# A nanobody against a response regulator, replacement by replacement

A leucine on one of the target's helices lay in the midst of the starting nanobody's side chains, next to a phenylalanine and across the site from two acidic residues. The target was a response regulator transcription factor from Alphaproteobacteria, possibly a single domain of it.

Target sequence: MPALDAIAALFGLTAAERRVAGHVAAGLTRKEIAAAGGVSDGTVKSQLATIFDKTGTGDQRELELLMRELSPPLRSS

Starting nanobody (VHH): EVQLVESGGGLVQPGGSLRLSCAASGYTSSIIVMGWYRQAPGKGREFVAAISDDGVTIYADSVKGRFTISRDNSKNTVYLQMNSLRAEDTAVYYCAAYARRSSPRRYWGQGTQVTVSS

Backbone model:
């Protein structure tokens, strides 16, 4: 959503990489991401490796945590 | 390996301003994003602001419009201009750097105390 676009711009993600990162933040597996994008598992693996390099993360769980950390939480008030 | 050194913290009255600095040294070519987090007593660490090497910024909603992050790439230094400070801004402010192809992949400074006291 709006935070995803800002986070993607922050780390220099392409539109395709932004979509993959958004799916990671939503908790999708690599196979589910491949299915959603209509691409091979190998393509998603390559996209994730590039995203990890660009975001300074080491794996998909670390990326998910980063995405949630940078998204503004809903606060009561 | 990257080292981060914060400075500029202190005691300020509500409505006042402070400017934090964070200088990065070491293998700084691996740094892709720099930013600030804060931790108030008894609370978890909270994201404040971040800036990319090409100047894209994001801010937590709680500081938007009051804080401005900036970066001097020639000095590998990030700044946080904090205006209209409130008591709830009282915290230890930590500089963070996100590094590509590094271990660890995220670096932290030692923190600088900001106290807003009425």
């Amino acid at each position: 959503m709006p935070a995803l676009d800002a986070i993607a711009a922050l780390f220099g993600l392409t539109a395709a990489e932004r979509r993959v990162a958004g799916h990671v933040a939503a908790g999708l597996t690599r196979k589910e991401i491949a299915a959603a994008g209509g691409v091979s598992d190998g393509t998603v693996k390559s996209q994730l490796a590039t995203i990890f390099d660009k975001t300074g993360t080491g794996d998909q769980r670390e990326l998910e945590l980063l995405m949630r950390e940078l998204s503004p939480p809903l606060r009561s008030s | 390996e990257v080292q981060l050194v914060e400075s500029g913290g202190g005691l300020v009255q509500p409505g006042g301003s402070l400017r934090l600095s964070c200088a990065a040294s070491g293998y700084t070519s691996s740094i892709i994003v720099m930013g600030w987090y804060r931790q108030a007593p008894g609370k978890g660490r909270e994201f404040v602001a971040a800036i990319s090497d090409d100047g894209v910024t994001i801010y937590a909603d709680s500081v938007k419009g009051r804080f401005t992050i900036s970066r001097d790439n020639s000095k590998n230094t990030v700044y946080l201009q904090m205006n209209s400070l409130r008591a709830e801004d009282t915290a230890v402010y930590y500089c963070a750097a996100y590094a590509r192809r590094s271990s660890p992949r995220r670096y932290w400074g030692q923190g600088t105390q900001v106290t807003v006291s009425s």

All structures and binding outcomes here were computed predictions, with no affinity measurements behind them. Numbering ran sequentially along each chain, without an antibody scheme. Each candidate was built on the working design, the best one up to that point, and every replacement was made in the binder's recognition loops, CDR1 to CDR3.

## Candidate 1: A50V, I58S, Y98K

In CDR2, Ala50 rested on target Leu10, and Ile58 on target Ala6, Leu10 and Leu70. Tyr98 in CDR3 lay against target Phe11 and Leu66. With all three replaced, predicted affinity decreased sharply.

No reliable pose emerged. Lysine probably brought a charge into nonpolar surroundings while serine gave up hydrophobic surface, but their effects could not be separated from that of valine.

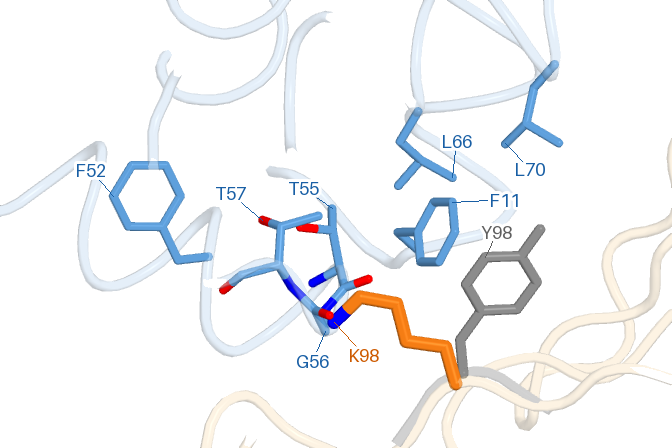
Y98K laid onto the earlier pose near target Phe11, Leu66 and Leu70, with the old side chain gray, the new one orange and target residues blue. Throughout, dashed lines are the polar contacts of just the one model drawn; the discussion ignores those that don't recur across predictions.

## Candidate 2: R100N, R105T, R106F

Three CDR3 arginines were replaced. Arg100 had formed a salt bridge with target Asp53 and a hydrogen bond to its backbone, Arg105 had lain along target Gly56, Thr57 and Gly58, and Arg106 had paired with target Glu69.

The candidate underperformed in silico and could not be placed with confidence. Removing the positive partners of both acidic residues was a plausible cause.

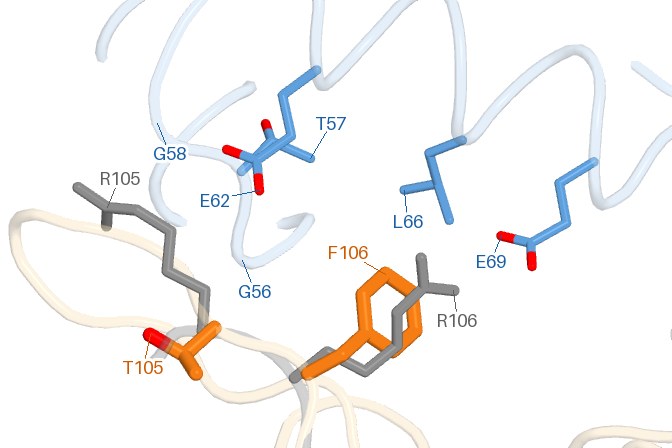
R106F and R105T laid onto the earlier pose, with target Gly56, Thr57, Gly58 and Glu69.

## Candidate 3: S52R, V56D, Y98F

Binder Ser52 had touched target Leu10, binder Val56 had covered target Ala9 and Leu10, and binder Tyr98 had met target Phe11 and Leu66. The modelled interaction got weaker.

There was no trustworthy pose to inspect. Two new charges beside a leucine may have been costly, since a nonpolar surface cannot compensate them for lost water.

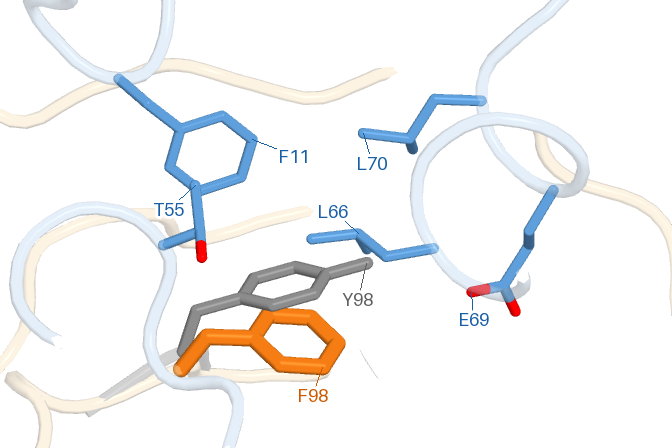
Y98F overlaid on the earlier pose, near target Phe11 and Leu66.

## Candidate 4: V33E, V56I

Val33 in CDR1 had sat against target Leu10 and Phe11, and Val56 in CDR2 against target Ala9 and Leu10. The two replacements were predicted to destabilize the complex severely.

The binding geometry was unresolved. Glutamate, a charge facing two hydrophobic side chains, seemed a likelier cause than the modest enlargement to isoleucine.

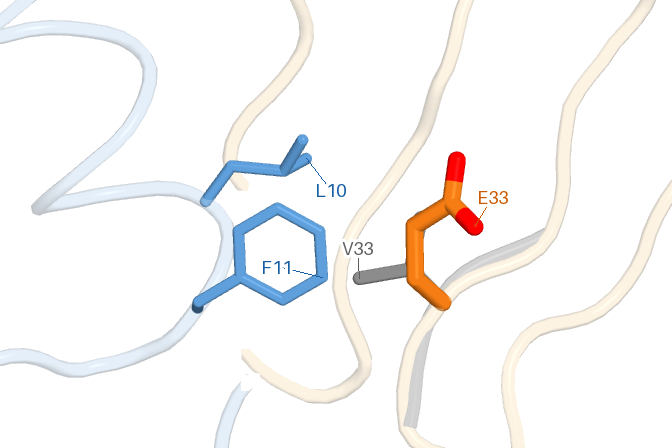
V33E laid onto the earlier pose beside target Leu10 and Phe11.

## Candidate 5: V33L, I58V

Both replacements kept hydrophobic character. Binder Val33, on target Leu10 and Phe11, gained a carbon, while binder Ile58, on target Ala6, Leu10 and Leu70, lost one. Predicted affinity decreased.

No dependable pose was found. Crowding at one position or a gap at the other could have been responsible, which suggested that shape mattered as well as hydrophobicity.

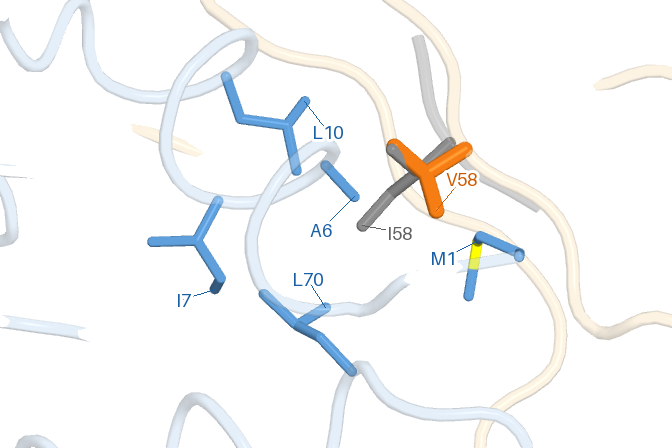
I58V with target Ala6, Ile7, Leu10 and Leu70.

## Candidate 6: I32V, R106Q

Ile32 in CDR1 had contacted target Phe11, Lys54 and Thr55, and Arg106 in CDR3 had made the salt bridge to target Glu69. This pair was expected to reduce affinity, so the starting sequence remained the working design.

The pose was uncertain. Neutral glutamine could not have preserved the charge pair, a possible explanation, though the shorter valine may also have contributed.

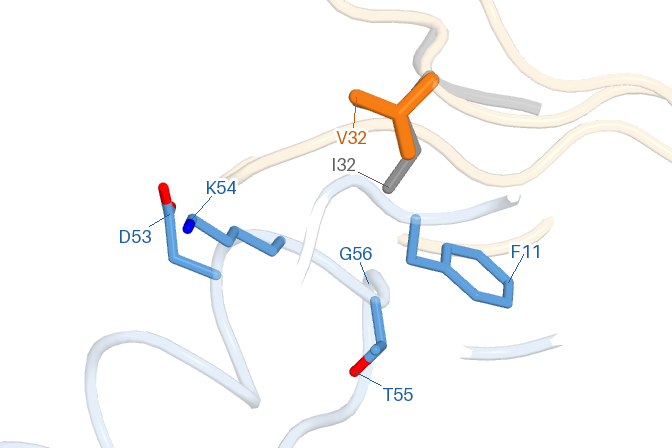
I32V overlaid on the earlier pose, with target Phe11, Lys54 and Thr55.

## Candidate 7: Y98F

Binder Tyr98, whose ring lay on target Phe11 and Leu66, lost only its hydroxyl group. Predicted affinity increased, and Y98F entered the working design.

Phe98 kept the contact with target Leu66, although that with Phe11 was absent from this model, and binder Arg100 stopped packing against target Asp53. Added contacts therefore did not explain the gain. More likely, a wholly nonpolar ring suited this hydrophobic spot. In hindsight, the charged CDR2 replacements were the probable burden in candidate 3.

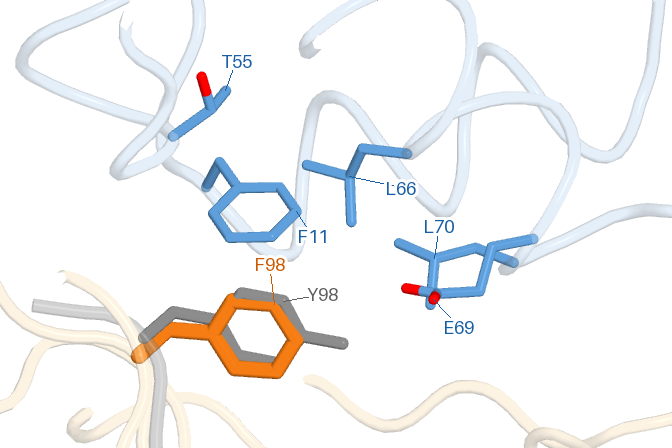
Y98F among target Phe11, Thr55, Leu66 and Leu70.

## Candidate 8: I32S, S103G, P104G

Binder Ile32 had leaned on target Phe11 and Thr55, whereas Ser103 and Pro104 in CDR3 had no lasting contact. The candidate outperformed the working design in silico, and all three replacements were carried forward.

Ser32 only grazed target Lys54, and the glycines brushed the target loop around Thr57 and Gly58. Nearby, binder Arg101 gained a hydrogen bond between its backbone and that of target Asp53, and binder Ser102 bonded to the backbone of target Gly56. Binder Arg100 lost its salt bridge, and binder Arg105 its packing on target Gly56 and Thr57. The flexible glycines may have let CDR3 settle against the target backbone, although no replacement was tested alone.

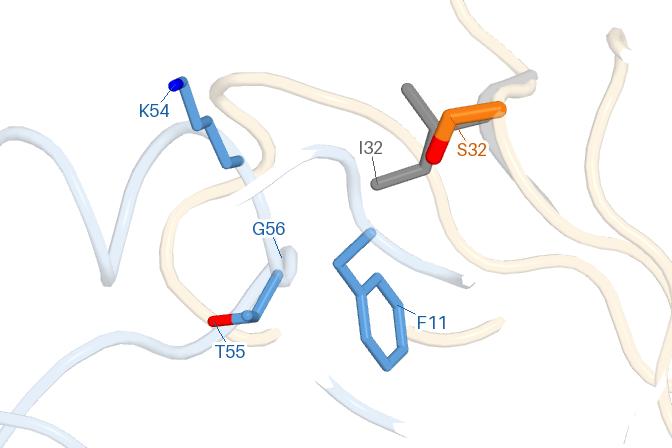
I32S near target Phe11, Lys54 and Thr55.

## Candidate 9: I58L, A99L

Binder Ile58 had contacted target Ala6, Leu10 and Leu70, while Ala99 in CDR3 had just reached target Gly56. The modelled interaction got stronger, and both leucines joined the working design.

Leu58 held target Leu10 and Leu70 but left Ala6, and Leu99 only skimmed target Asp53 and Gly56. Binder Asp61 also lost contact with target Pro72. These changes offered no clear explanation, though a better fit against the two target leucines was conceivable.

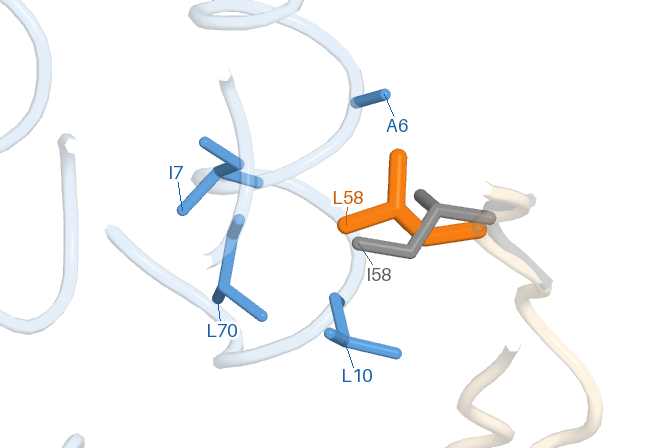
I58L beside target Ala6, Ile7, Leu10 and Leu70.

## Candidate 10: R101G

Arg101 in CDR3 had packed against target Asp53 and shared a backbone hydrogen bond with it. Removing the side chain was predicted to destabilize the complex, and arginine stayed.

Gly101 made only glancing contact with that aspartate, and the hydrogen bond disappeared. Glycine can form the same bond, so its extra freedom may have made the required loop shape less dependable.

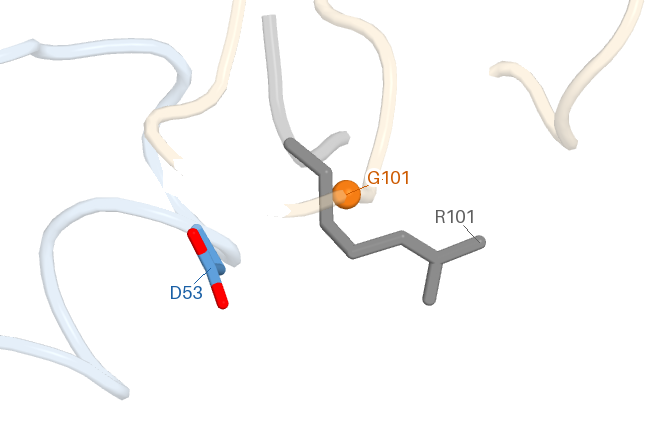
R101G next to target Asp53.

## Candidate 11: D54S

Asp54 in CDR2 had made no consistent contact with the target. With serine there, predicted affinity was essentially unchanged, and the replacement was not adopted.

Ser54 found no partner either, so the lost charge probably lay too far from the interface to matter.

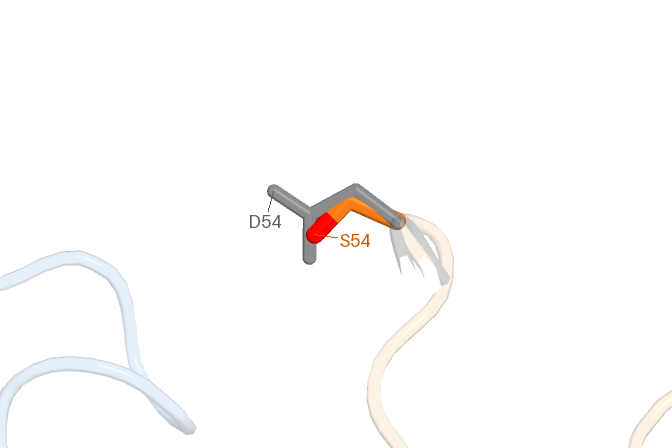
D54S, with no target residue close enough to be drawn.

## Candidate 12: L58F, F98Q

Binder Leu58 had spanned target Leu10 and Leu70, and binder Phe98 lay on both target Phe11 and Leu66 in the working design. The candidate underperformed by a wide margin in silico.

It yielded no convincing pose. Glutamine, like lysine earlier, put a polar group where an aromatic ring had covered hydrophobic surface. The bulkier Phe58 may also have fitted poorly.

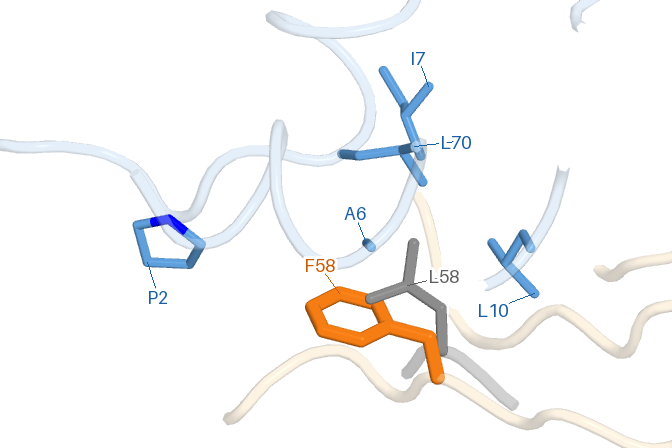
L58F with target Ala6, Ile7, Leu10 and Leu70.

## Candidate 13: V56A

Binder Val56, which lay over target Ala9 and Leu10, was trimmed to alanine. The modelled interaction held about steady, and valine was retained.

Ala56 reached only target Ala9. Its lost contact with target Leu10 seemed dispensable, perhaps because other binder residues already surrounded that leucine.

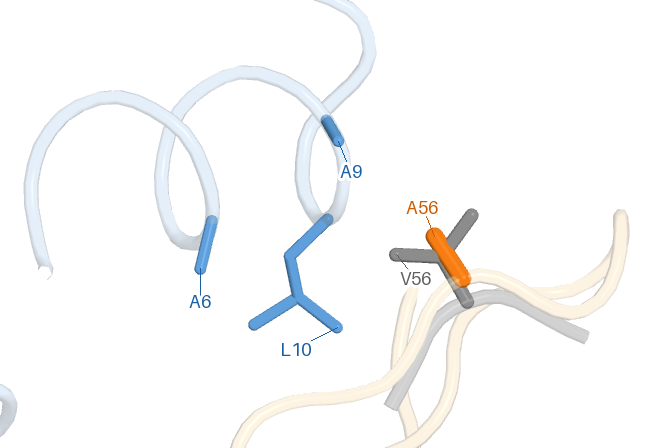
V56A near target Ala6, Ala9 and Leu10.

## Candidate 14: D53T, D54S, R101G

The binder's own Asp53 and Asp54, in CDR2, had no persistent contacts, while its Arg101 had packed on and bonded to the target's Asp53. The candidate performed about as well in silico as the working design, which was kept.

This time Gly101 preserved the bond between backbones and made another from its backbone to target Asp53. Together with candidate 10, this suggested that the bonding mattered more than the arginine side chain. The contacts did not reveal how the CDR2 replacements offset the earlier loss.

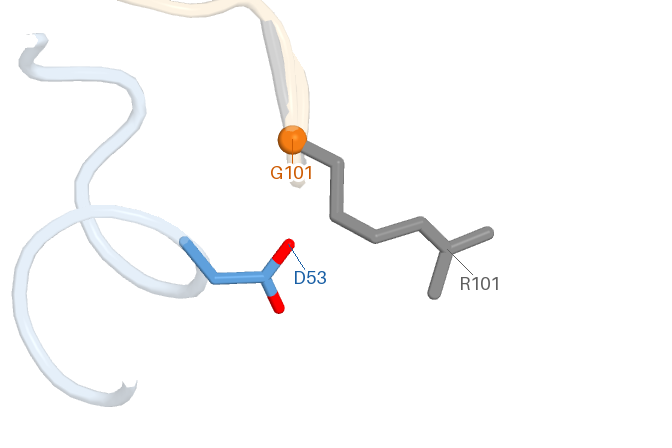
R101G beside target Asp53.

## Candidate 15: S32T, R106Y

Binder Ser32 had lightly touched target Lys54, and binder Arg106 had paired with target Glu69. Predicted affinity decreased steeply, and neither replacement was kept.

Thr32 had no stable contact. Tyr106 hydrogen-bonded to the backbone of target Thr55 and lay against target Gly56, Pro72 and Pro73. The binder's framework residue Tyr37 left target Glu69 for Leu70 and Pro72, and binder Leu58 lost target Leu10. The binder appeared to have shifted, and its new contacts probably could not make up for the lost hold on the glutamate and leucine.

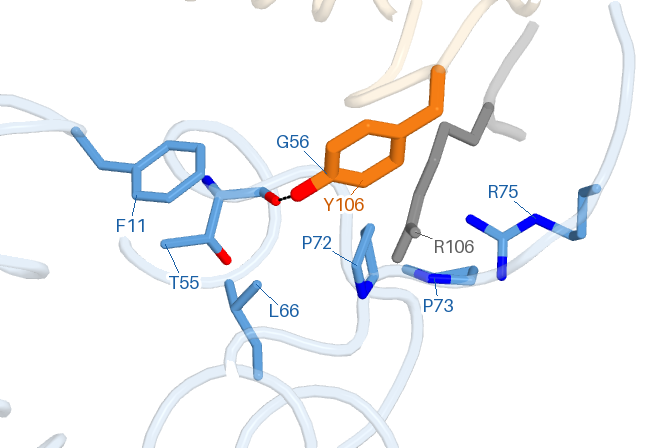
R106Y with target Thr55, Gly56, Pro72 and Pro73.

## Candidate 16: V56I

Binder Val56, on target Ala9 and Leu10, was enlarged by one carbon. The replacement was expected to leave affinity much the same and was not carried forward.

Ile56 touched the same two residues, consistent with a position tolerant of nonpolar side chains of several sizes. This strengthened the suspicion against V33E in candidate 4.

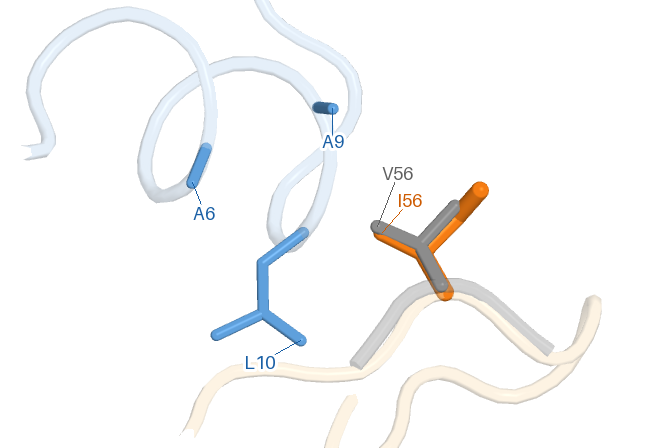
V56I beside target Ala6, Ala9 and Leu10.

## Candidate 17: R105Q

By this stage Arg105 in CDR3 only brushed target Gly56. Glutamine made no appreciable difference to predicted affinity, and the working design stood.

Gln105 made the same faint contact, so a positive charge here apparently contributed little.

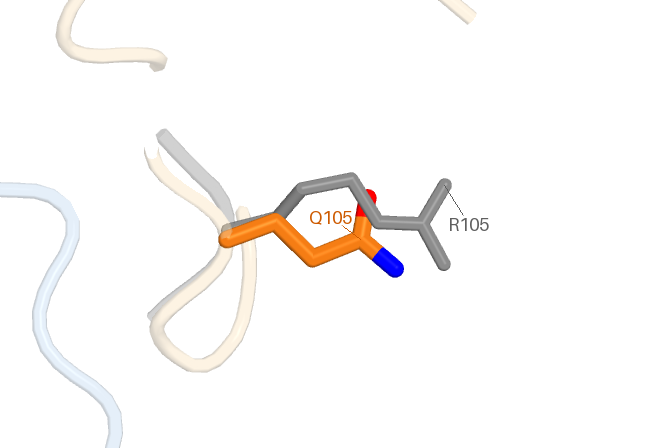
R105Q, with no target residue near enough to be drawn.

## Candidate 18: S32I, F98Y, G104P

Three binder positions reverted to their starting residues. Ser32 had grazed target Lys54, Phe98 had rested on target Phe11 and Leu66, and Gly104 had by now formed a backbone hydrogen bond with target Gly56. The modelled interaction got much weaker.

Ile32 regained target Phe11 and Thr55, Tyr98 touched only target Leu66, and Pro104 made no steady contact. Binder Arg101 and Ser102 also lost their bonds to the target backbone. Proline restricts the chain and lacks an amide hydrogen, so it plausibly disrupted this stretch, with the restored tyrosine hydroxyl perhaps adding to the cost.

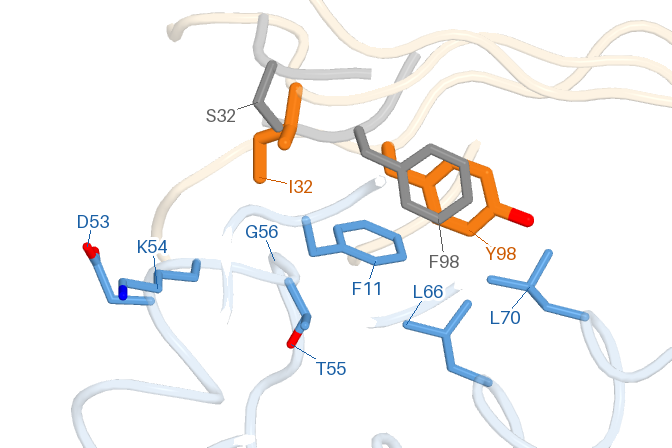
F98Y and S32I with target Phe11, Lys54, Thr55 and Leu66.

## The resulting design: I32S, I58L, Y98F, A99L, S103G, P104G

Candidate 9 was the best overall, combining its own replacements with those of candidates 7 and 8. It far outperformed the starting nanobody in silico, although its interface was predicted with only moderate confidence.

Final sequence: EVQLVESGGGLVQPGGSLRLSCAASGYTSSISVMGWYRQAPGKGREFVAAISDDGVTLYADSVKGRFTISRDNSKNTVYLQMNSLRAEDTAVYYCAAFLRRSGGRRYWGQGTQVTVSS

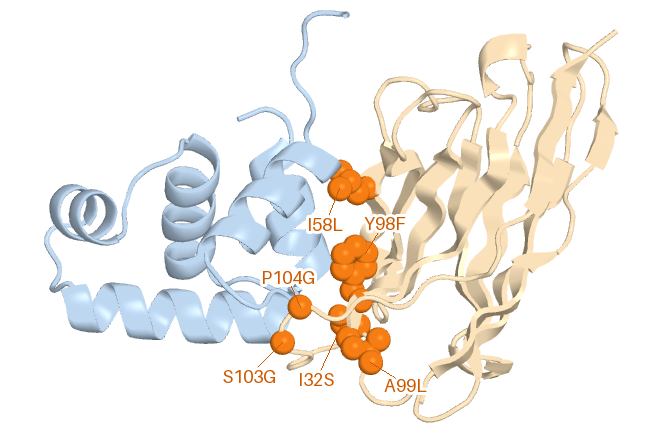
The whole final complex, with the target pale blue, the binder pale orange and side chains that differ from the start as orange spheres.

## What this target wanted from a binder

The predictions favored close, uncharged cover for target Leu10, Phe11, Leu66 and Leu70, supplied by binder Val33, Phe47, Ala50, Ser52, Leu58 and Phe98. Phenylalanine over tyrosine at binder position 98 was the only gain traced to a single replacement. Binder position 56 accepted alanine, valine or isoleucine.

Around that patch, the favored models held target Glu69 through a salt bridge from binder Arg106 and a hydrogen bond from binder Tyr37. They also bonded binder residues 101, 102 and 104 to the backbone of target Asp53 and Gly56, an arrangement seen with glycines at binder positions 103 and 104 and serine at 32. Charges at binder positions 54 and 105 seemed optional.

The predictions disfavored candidates that put charged or polar groups against the hydrophobic patch, resized binder residues 33 and 58, gave up Arg106 or returned proline to position 104. Most of those warnings came from combined replacements, so the share of each remained an inference.